Changing an antibody Fv against ribosomal silencing factor RsfS

The target is RsfS from a Bacillota bacterium: MHRFRRRWIRPASISSSSWEGIIAASERGESTLTPTEIATHAARIALDKRASDVQILDLQGLTIMTDYFVIASGDNVQLVRAVCNGISEYLEERGVYYRRLEGWDEARWVLMDYGDVIVHVFQDDARKYYDLERLWGDAPRLRPVGEGETLRLVGVDE

The starting Fv, with its heavy chain (HC) and light chain (LC) each numbered sequentially: VH: QVQLVQSGAEVKKPGSSVKVSCKASGGTSRSLNVSWVRQAPGQGLEWMGGIISSEGTINYAQKFQGRVTITADESTSTAYMELSSLRSEDTAVYYCARLIGRLWLISFWGQGTLVTVSS VL: DIVMTQSPDSLAVSLGERATINCKSSQSLTDPYGGLRYLAWYQQKPGQPPKLLIYWGFLQVSGVPDRFSGSGSGTDFTLTISSLQAEDVAVYYCQQGYNGVATFGQGTKVEIK

All structures and binding effects here are model predictions, and experiments might show something different.

What would you expect from HC Ser31→Pro, with the starting design as the reference? This CDR-H1 serine hydrogen bonds to target Asp138 through its side chain and backbone. Expect weaker predicted binding. Proline only grazes Asp138, and HC Ser29 loses its bond to that residue too. Proline has no hydroxyl or backbone NH to donate, and its rigid ring may also unsettle the loop.

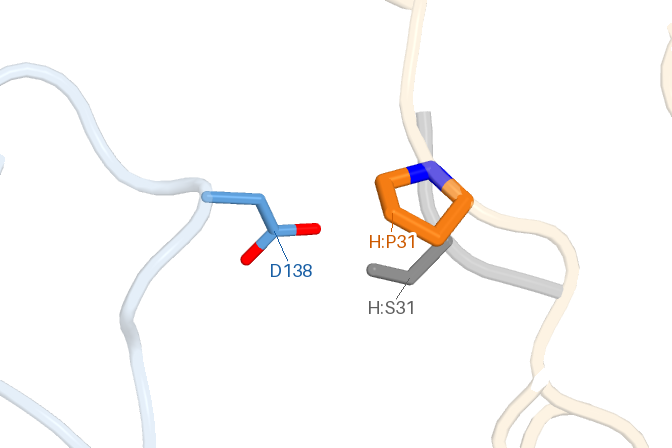
HC Ser31→Pro beside target Asp138, with the old side chain in gray, the new one in orange and target residues in blue. Each close-up shows one of several predicted models, with close polar atoms joined by dashes; the text follows the consensus of the predictions, so the two can differ.

Does LC Phe58→Tyr improve binding, or is it a liability? The phenylalanine, in CDR-L2, lies against target Arg100, Glu102 and Leu111. Neither; it is predicted to be neutral, and the reference stays. Tyrosine covers the same residues, so the ring probably does the work while the hydroxyl adds little.

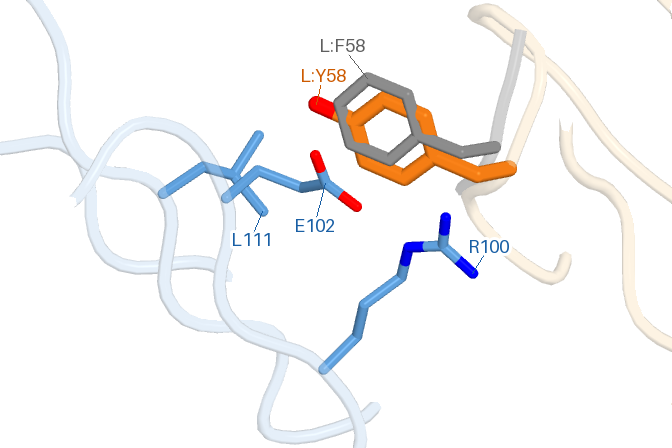
LC Phe58→Tyr with target Arg100, Glu102 and Leu111.

Is binding impaired by HC Ile100→Ser? This CDR-H3 isoleucine rests on target Met65 and Trp136. No, predicted binding is preserved, though the change is not kept. Serine gives up that packing and hydrogen bonds to target Thr63, while HC Arg102 gains a backbone bond to target Leu135 and HC Ser31 lets go of Asp138. Gains and losses may roughly cancel.

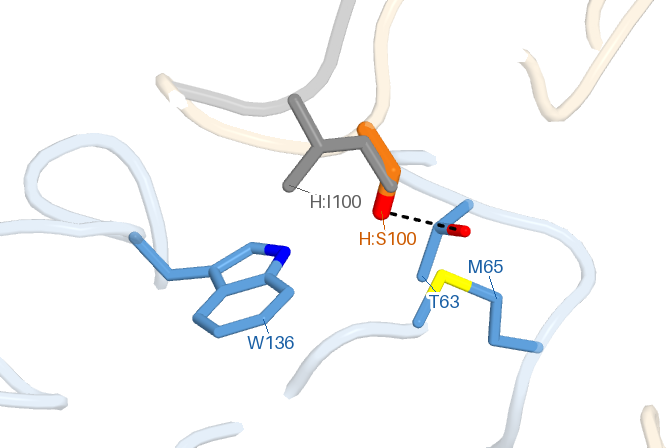
HC Ile100→Ser with target Thr63, Met65 and Trp136.

What should happen with HC Ser107→Asp? The serine, also in CDR-H3, only brushes target Thr63. Expect stronger predicted binding, which makes this mutant the reference. Aspartate hydrogen bonds to Thr63, and HC Arg98 gains a bond to the backbone of target Leu62. The longer side chain and its carboxylate, a good acceptor, probably anchor this target loop better. HC Ser31 again loses its bonds to Asp138, so those appear dispensable.

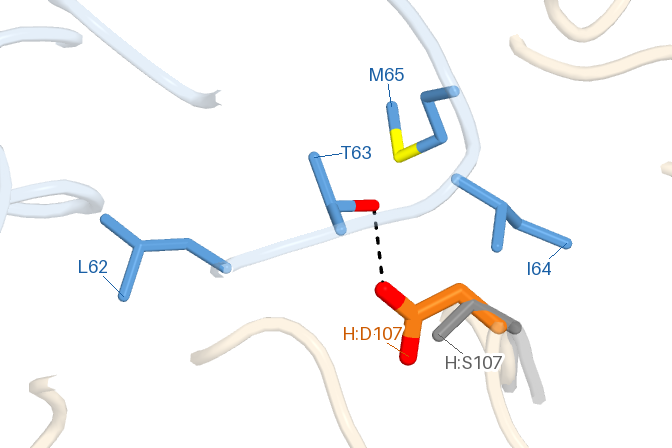
HC Ser107→Asp with target Leu62, Thr63, Ile64 and Met65.

Do LC Tyr55→Trp and LC Phe58→Trp together help or hurt? Framework Tyr55 sits on target Met65, and Phe58 on target Arg100, Glu102 and Leu111. Neither; the pair is modelled as neutral and is not kept. Trp55 extends to target Phe69 and Trp136, while Trp58 holds the old contacts and adds a backbone hydrogen bond to Arg100. Among other shifts, LC Arg37 loses its salt bridge to Glu102. The larger rings seem to fit without a net gain.

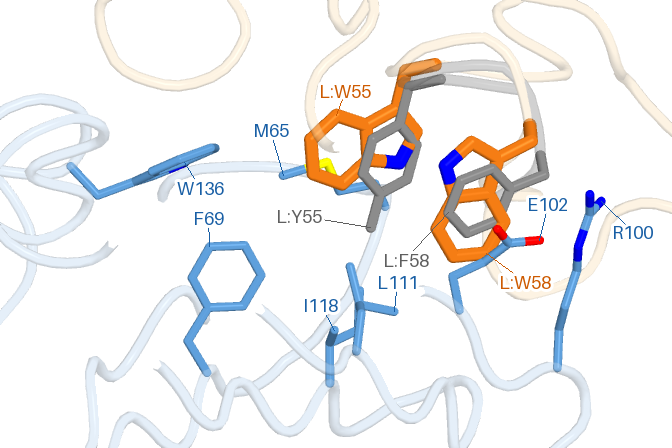
LC Tyr55→Trp and LC Phe58→Trp with target Met65, Phe69, Arg100, Glu102, Leu111 and Trp136.

Is binding impaired by LC Tyr38→Val with LC Phe58→Val? Tyr38, in CDR-L1, has no lasting contact with the target, while Phe58 covers target Arg100, Glu102 and Leu111. Yes, it is predicted to be impaired. Val38 also stays clear of the target. Val58 gains a backbone bond to Arg100 but misses Leu111, and LC Gly70 loses its own bond to Arg100. Valine may be too short at 58, or Tyr38 may support the loops; this mutant cannot separate the two.

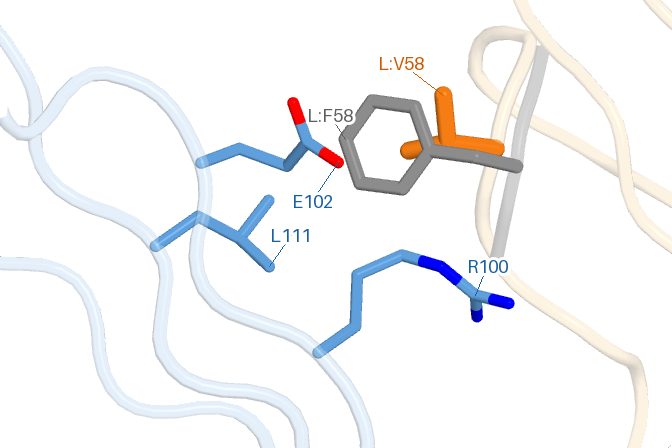
LC Phe58→Val with target Arg100, Glu102 and Leu111.

What would you expect from LC Phe58→Ser alone, replacing the ring that lies on target Arg100, Glu102 and Leu111? Expect weaker modelled binding. Serine hydrogen bonds to Glu102 and, through its backbone, to Arg100, but it packs only against Arg100, and the LC Gly70 bond again goes. Polar bonds apparently cannot replace a sizeable nonpolar surface here.

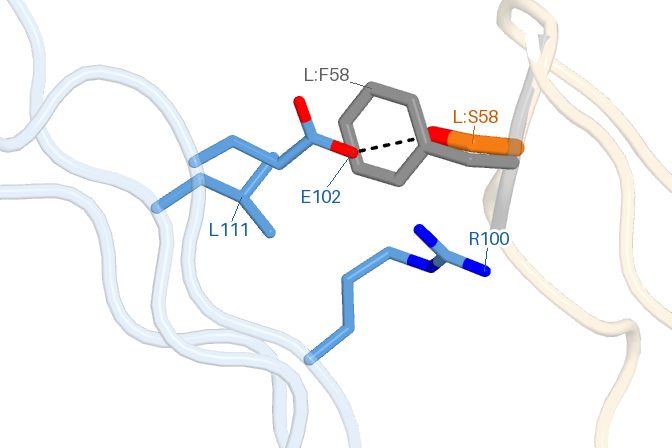
LC Phe58→Ser with target Arg100, Glu102 and Leu111.

Are HC Leu103→Val and LC Leu59→Phe an improvement or a liability? Leu103, in CDR-H3, touches target Leu135, and Leu59, in CDR-L2, sits on target Leu111 and Asp113. They are a large predicted liability. Val103 hardly reaches Leu135, and Phe59 trades Asp113 for target Ile118. LC Trp56 leaves target Trp109, LC Phe58 leaves Leu111, and the LC Arg37 salt bridge breaks. The bulky ring may push CDR-L2 off the target's strands, though the shortened HC residue could share the blame.

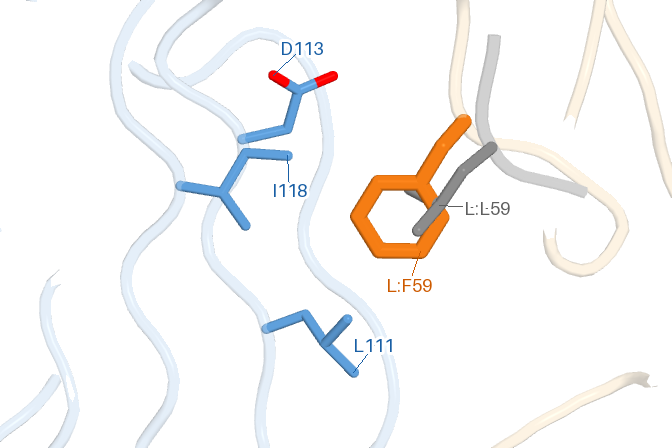
LC Leu59→Phe with target Leu111, Asp113 and Ile118.

Is binding impaired by HC Leu103→Phe with HC Asp107→Asn? Leu103 rests on target Leu135, and Asp107 hydrogen bonds to target Thr63. Yes, the prediction is that it is. Phe103 spreads over target Tyr130, Leu132 and Leu135, and Asn107 still bonds to Thr63, but HC Arg98 releases target Leu62 and LC Trp56 leaves target Trp109. Either the lost charge or the added bulk could be responsible. A wider set of contacts need not mean a better fit.

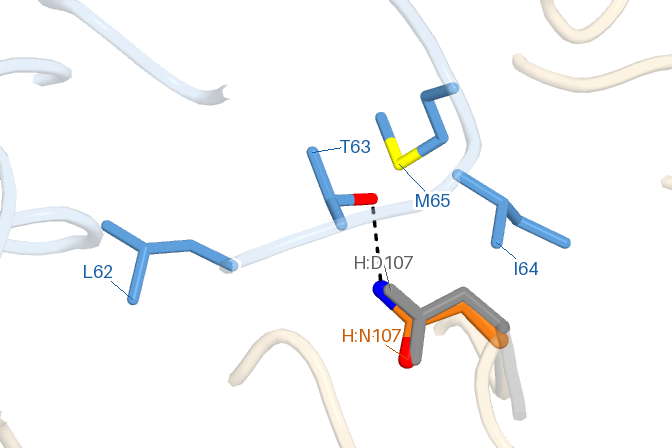
HC Asp107→Asn with target Leu62, Thr63, Ile64 and Met65.

What should happen with HC Leu105→Gln? This CDR-H3 leucine leans on target Met65. Expect roughly unchanged predicted binding, so the reference stays. Glutamine makes no persistent target contact. The leucine's packing probably matters little, perhaps because LC residues also cover Met65.

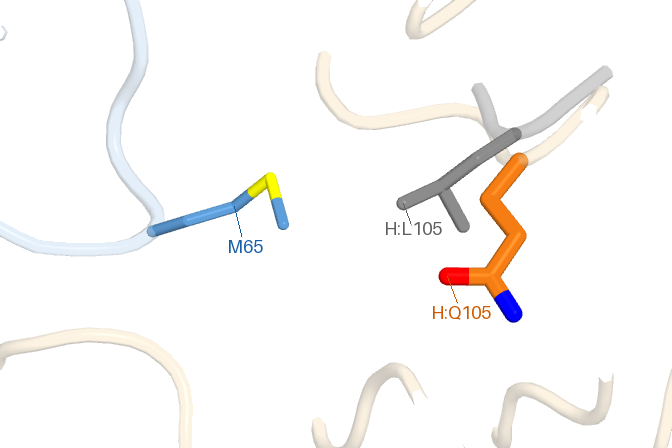
HC Leu105→Gln with target Met65.

Does LC Gly35→Ile help or hurt? The glycine, in CDR-L1, scarcely touches target Tyr130. It improves predicted binding, and the mutant becomes the reference. Isoleucine settles against target Glu102, Trp109 and Leu111, and LC Tyr33 gains a hydrogen bond to target Asp125. The branched side chain probably fills a largely hydrophobic space that glycine left open, and may steady the loop.

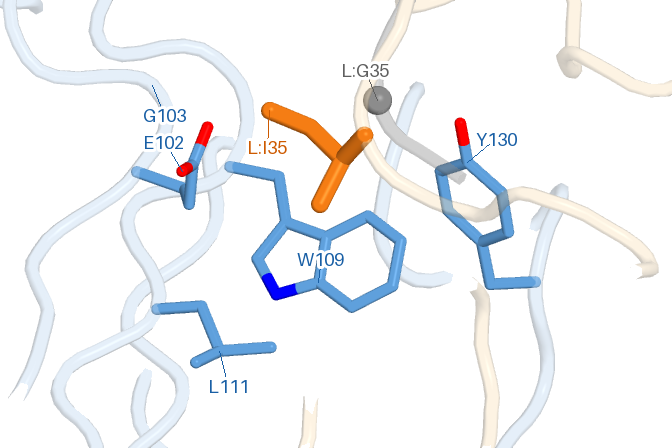
LC Gly35→Ile with target Glu102, Gly103, Trp109, Leu111 and Tyr130.

Is binding impaired by LC Gln60→Arg? This CDR-L2 glutamine lies along target Arg99 and hydrogen bonds to it. No, modelled binding is preserved, and the reference is unchanged. Arginine still packs there and bonds through its backbone, but it brings like charges together, and LC Asp66 loses its salt bridge to Arg99. Surrounding water may soften the repulsion.

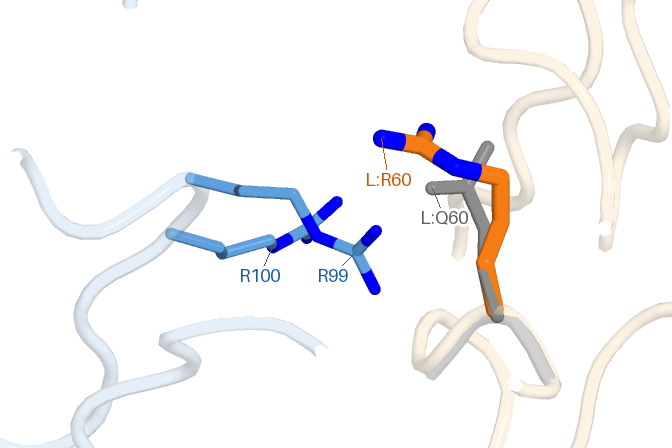
LC Gln60→Arg with target Arg99 and Arg100.

What would you expect from HC Arg98→Thr with LC Phe58→Leu? Arg98, at the base of CDR-H3, hydrogen bonds to the backbone of target Leu62, and Phe58 covers target Arg100, Glu102 and Leu111. Expect stronger predicted binding; both changes join the reference. Thr98 has no stable target contact, and Leu58 keeps only Arg100 and Glu102. Elsewhere, HC Ser31 regains its bonds to target Asp138 and HC Ile100 returns to target Met65. The HC loops may sit more comfortably, and leucine may be large enough now that LC Ile35 also covers Leu111, but neither change can be credited alone.

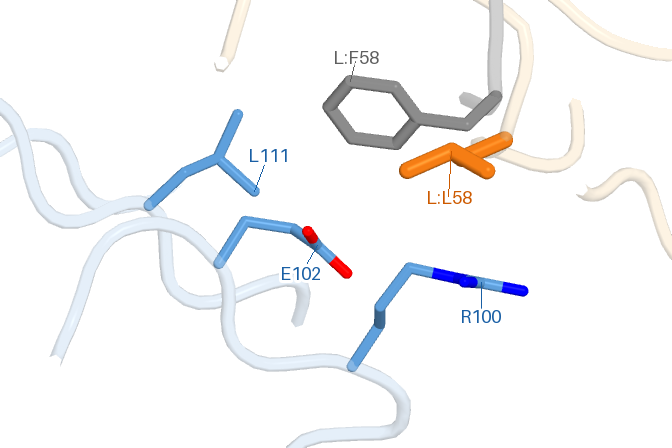
LC Phe58→Leu with target Arg100, Glu102 and Leu111.

Is HC Arg102→Asn an improvement or a liability? This CDR-H3 arginine makes only glancing contact with target Asp131 and Leu135. It is a predicted liability. Asparagine just brushes target Arg134 and Leu135, and LC Ile35 slips off target Gly103. These small differences do not explain the result.

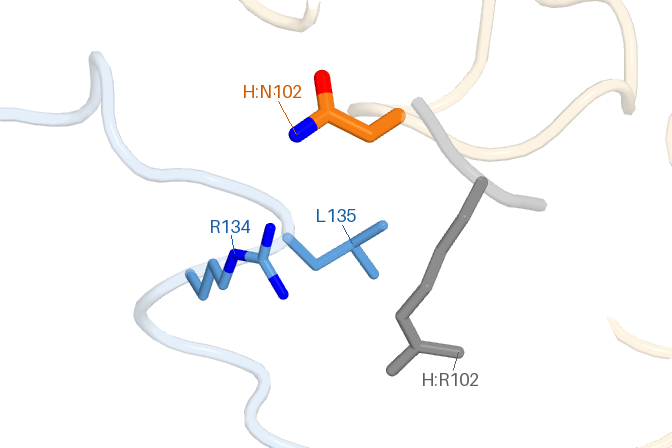
HC Arg102→Asn with target Arg134 and Leu135, the old binder laid onto the new pose.

Is binding impaired by HC Leu105→Pro, at the leucine that leans on target Met65? Yes, it is computed to be weaker. Proline has no lasting target contact. HC Trp104 moves onto Met65, HC Ile100 leaves it, and HC Ser31 loses its bonds to target Asp138. Glutamine gave up the same leucine contact at no predicted cost, so the likelier cause is proline reshaping the CDR-H3 backbone.

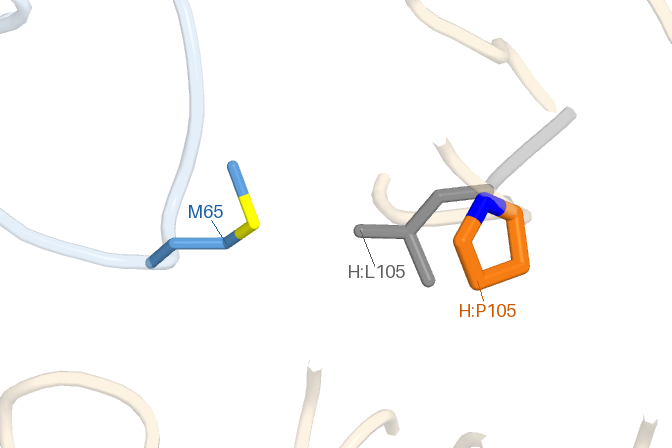
HC Leu105→Pro with target Met65.

What should happen with HC Thr28→Asp and LC Tyr33→Gln? Thr28, in CDR-H1, skims target Gly61 and Leu62. Tyr33, in CDR-L1, nestles among target Arg108, Ala126, Tyr129 and Tyr130 and hydrogen bonds to target Asp125. Expect weaker predicted binding. Asp28 only skims Leu62. Gln33 hydrogen bonds to Arg108 and still touches both tyrosines, but loses Ala126 and Asp125. Removing the ring is a plausible cause, although the aspartate may contribute.

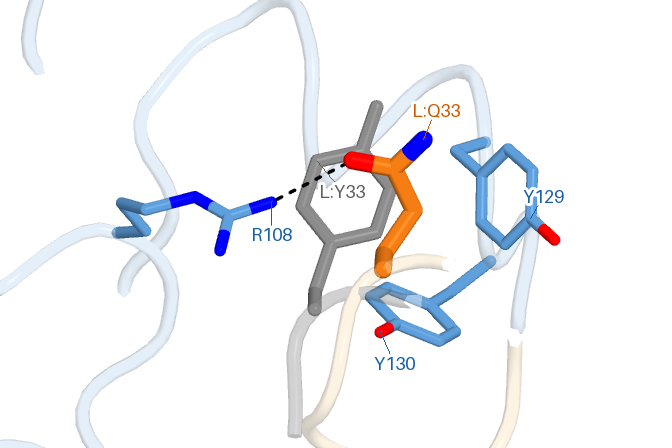
LC Tyr33→Gln with target Arg108, Tyr129 and Tyr130, the old binder laid onto the new pose.

The best design overall carries HC Arg98→Thr, HC Ser107→Asp, LC Gly35→Ile and LC Phe58→Leu. It is predicted to bind far better than the start, with a confidently modelled interface: VH: QVQLVQSGAEVKKPGSSVKVSCKASGGTSRSLNVSWVRQAPGQGLEWMGGIISSEGTINYAQKFQGRVTITADESTSTAYMELSSLRSEDTAVYYCATLIGRLWLIDFWGQGTLVTVSS VL: DIVMTQSPDSLAVSLGERATINCKSSQSLTDPYGILRYLAWYQQKPGQPPKLLIYWGLLQVSGVPDRFSGSGSGTDFTLTISSLQAEDVAVYYCQQGYNGVATFGQGTKVEIK

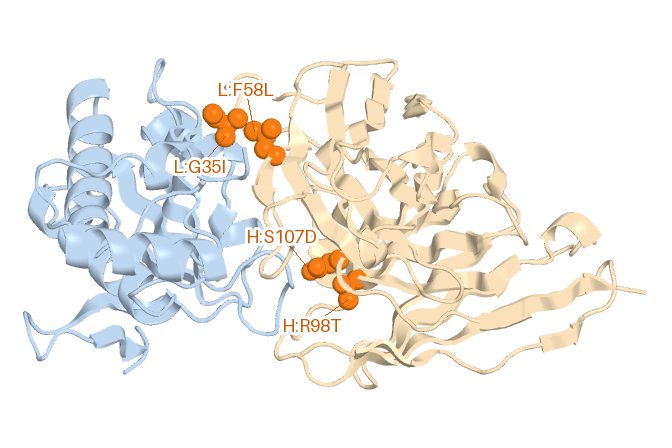
The whole final complex, with the target in pale blue, the binder in pale orange and the side chains that differ from the start as orange spheres.

On the target's strands around Arg100, Glu102, Trp109 and Leu111, the predictions favor well-fitted hydrophobic side chains: isoleucine at LC 35, leucine or an aromatic ring at LC 58, and leucine at LC 59. Along the target loop from Thr63 to Met65, they favor aspartate at HC 107 as a hydrogen bond acceptor, while LC Tyr55, Val61 and Ser62 hold Met65. They also favor keeping HC Arg102 and, on the evidence of paired changes only, LC Tyr33 against the target's Asp125 to Tyr130 helix and HC Leu103 against target Leu135. HC 100, HC 105 and LC 60 each tolerate a polar replacement without predicted gain.

The predictions argue against proline at HC 31 or HC 105, small side chains at LC 58, and above all the combination of valine at HC 103 with phenylalanine at LC 59.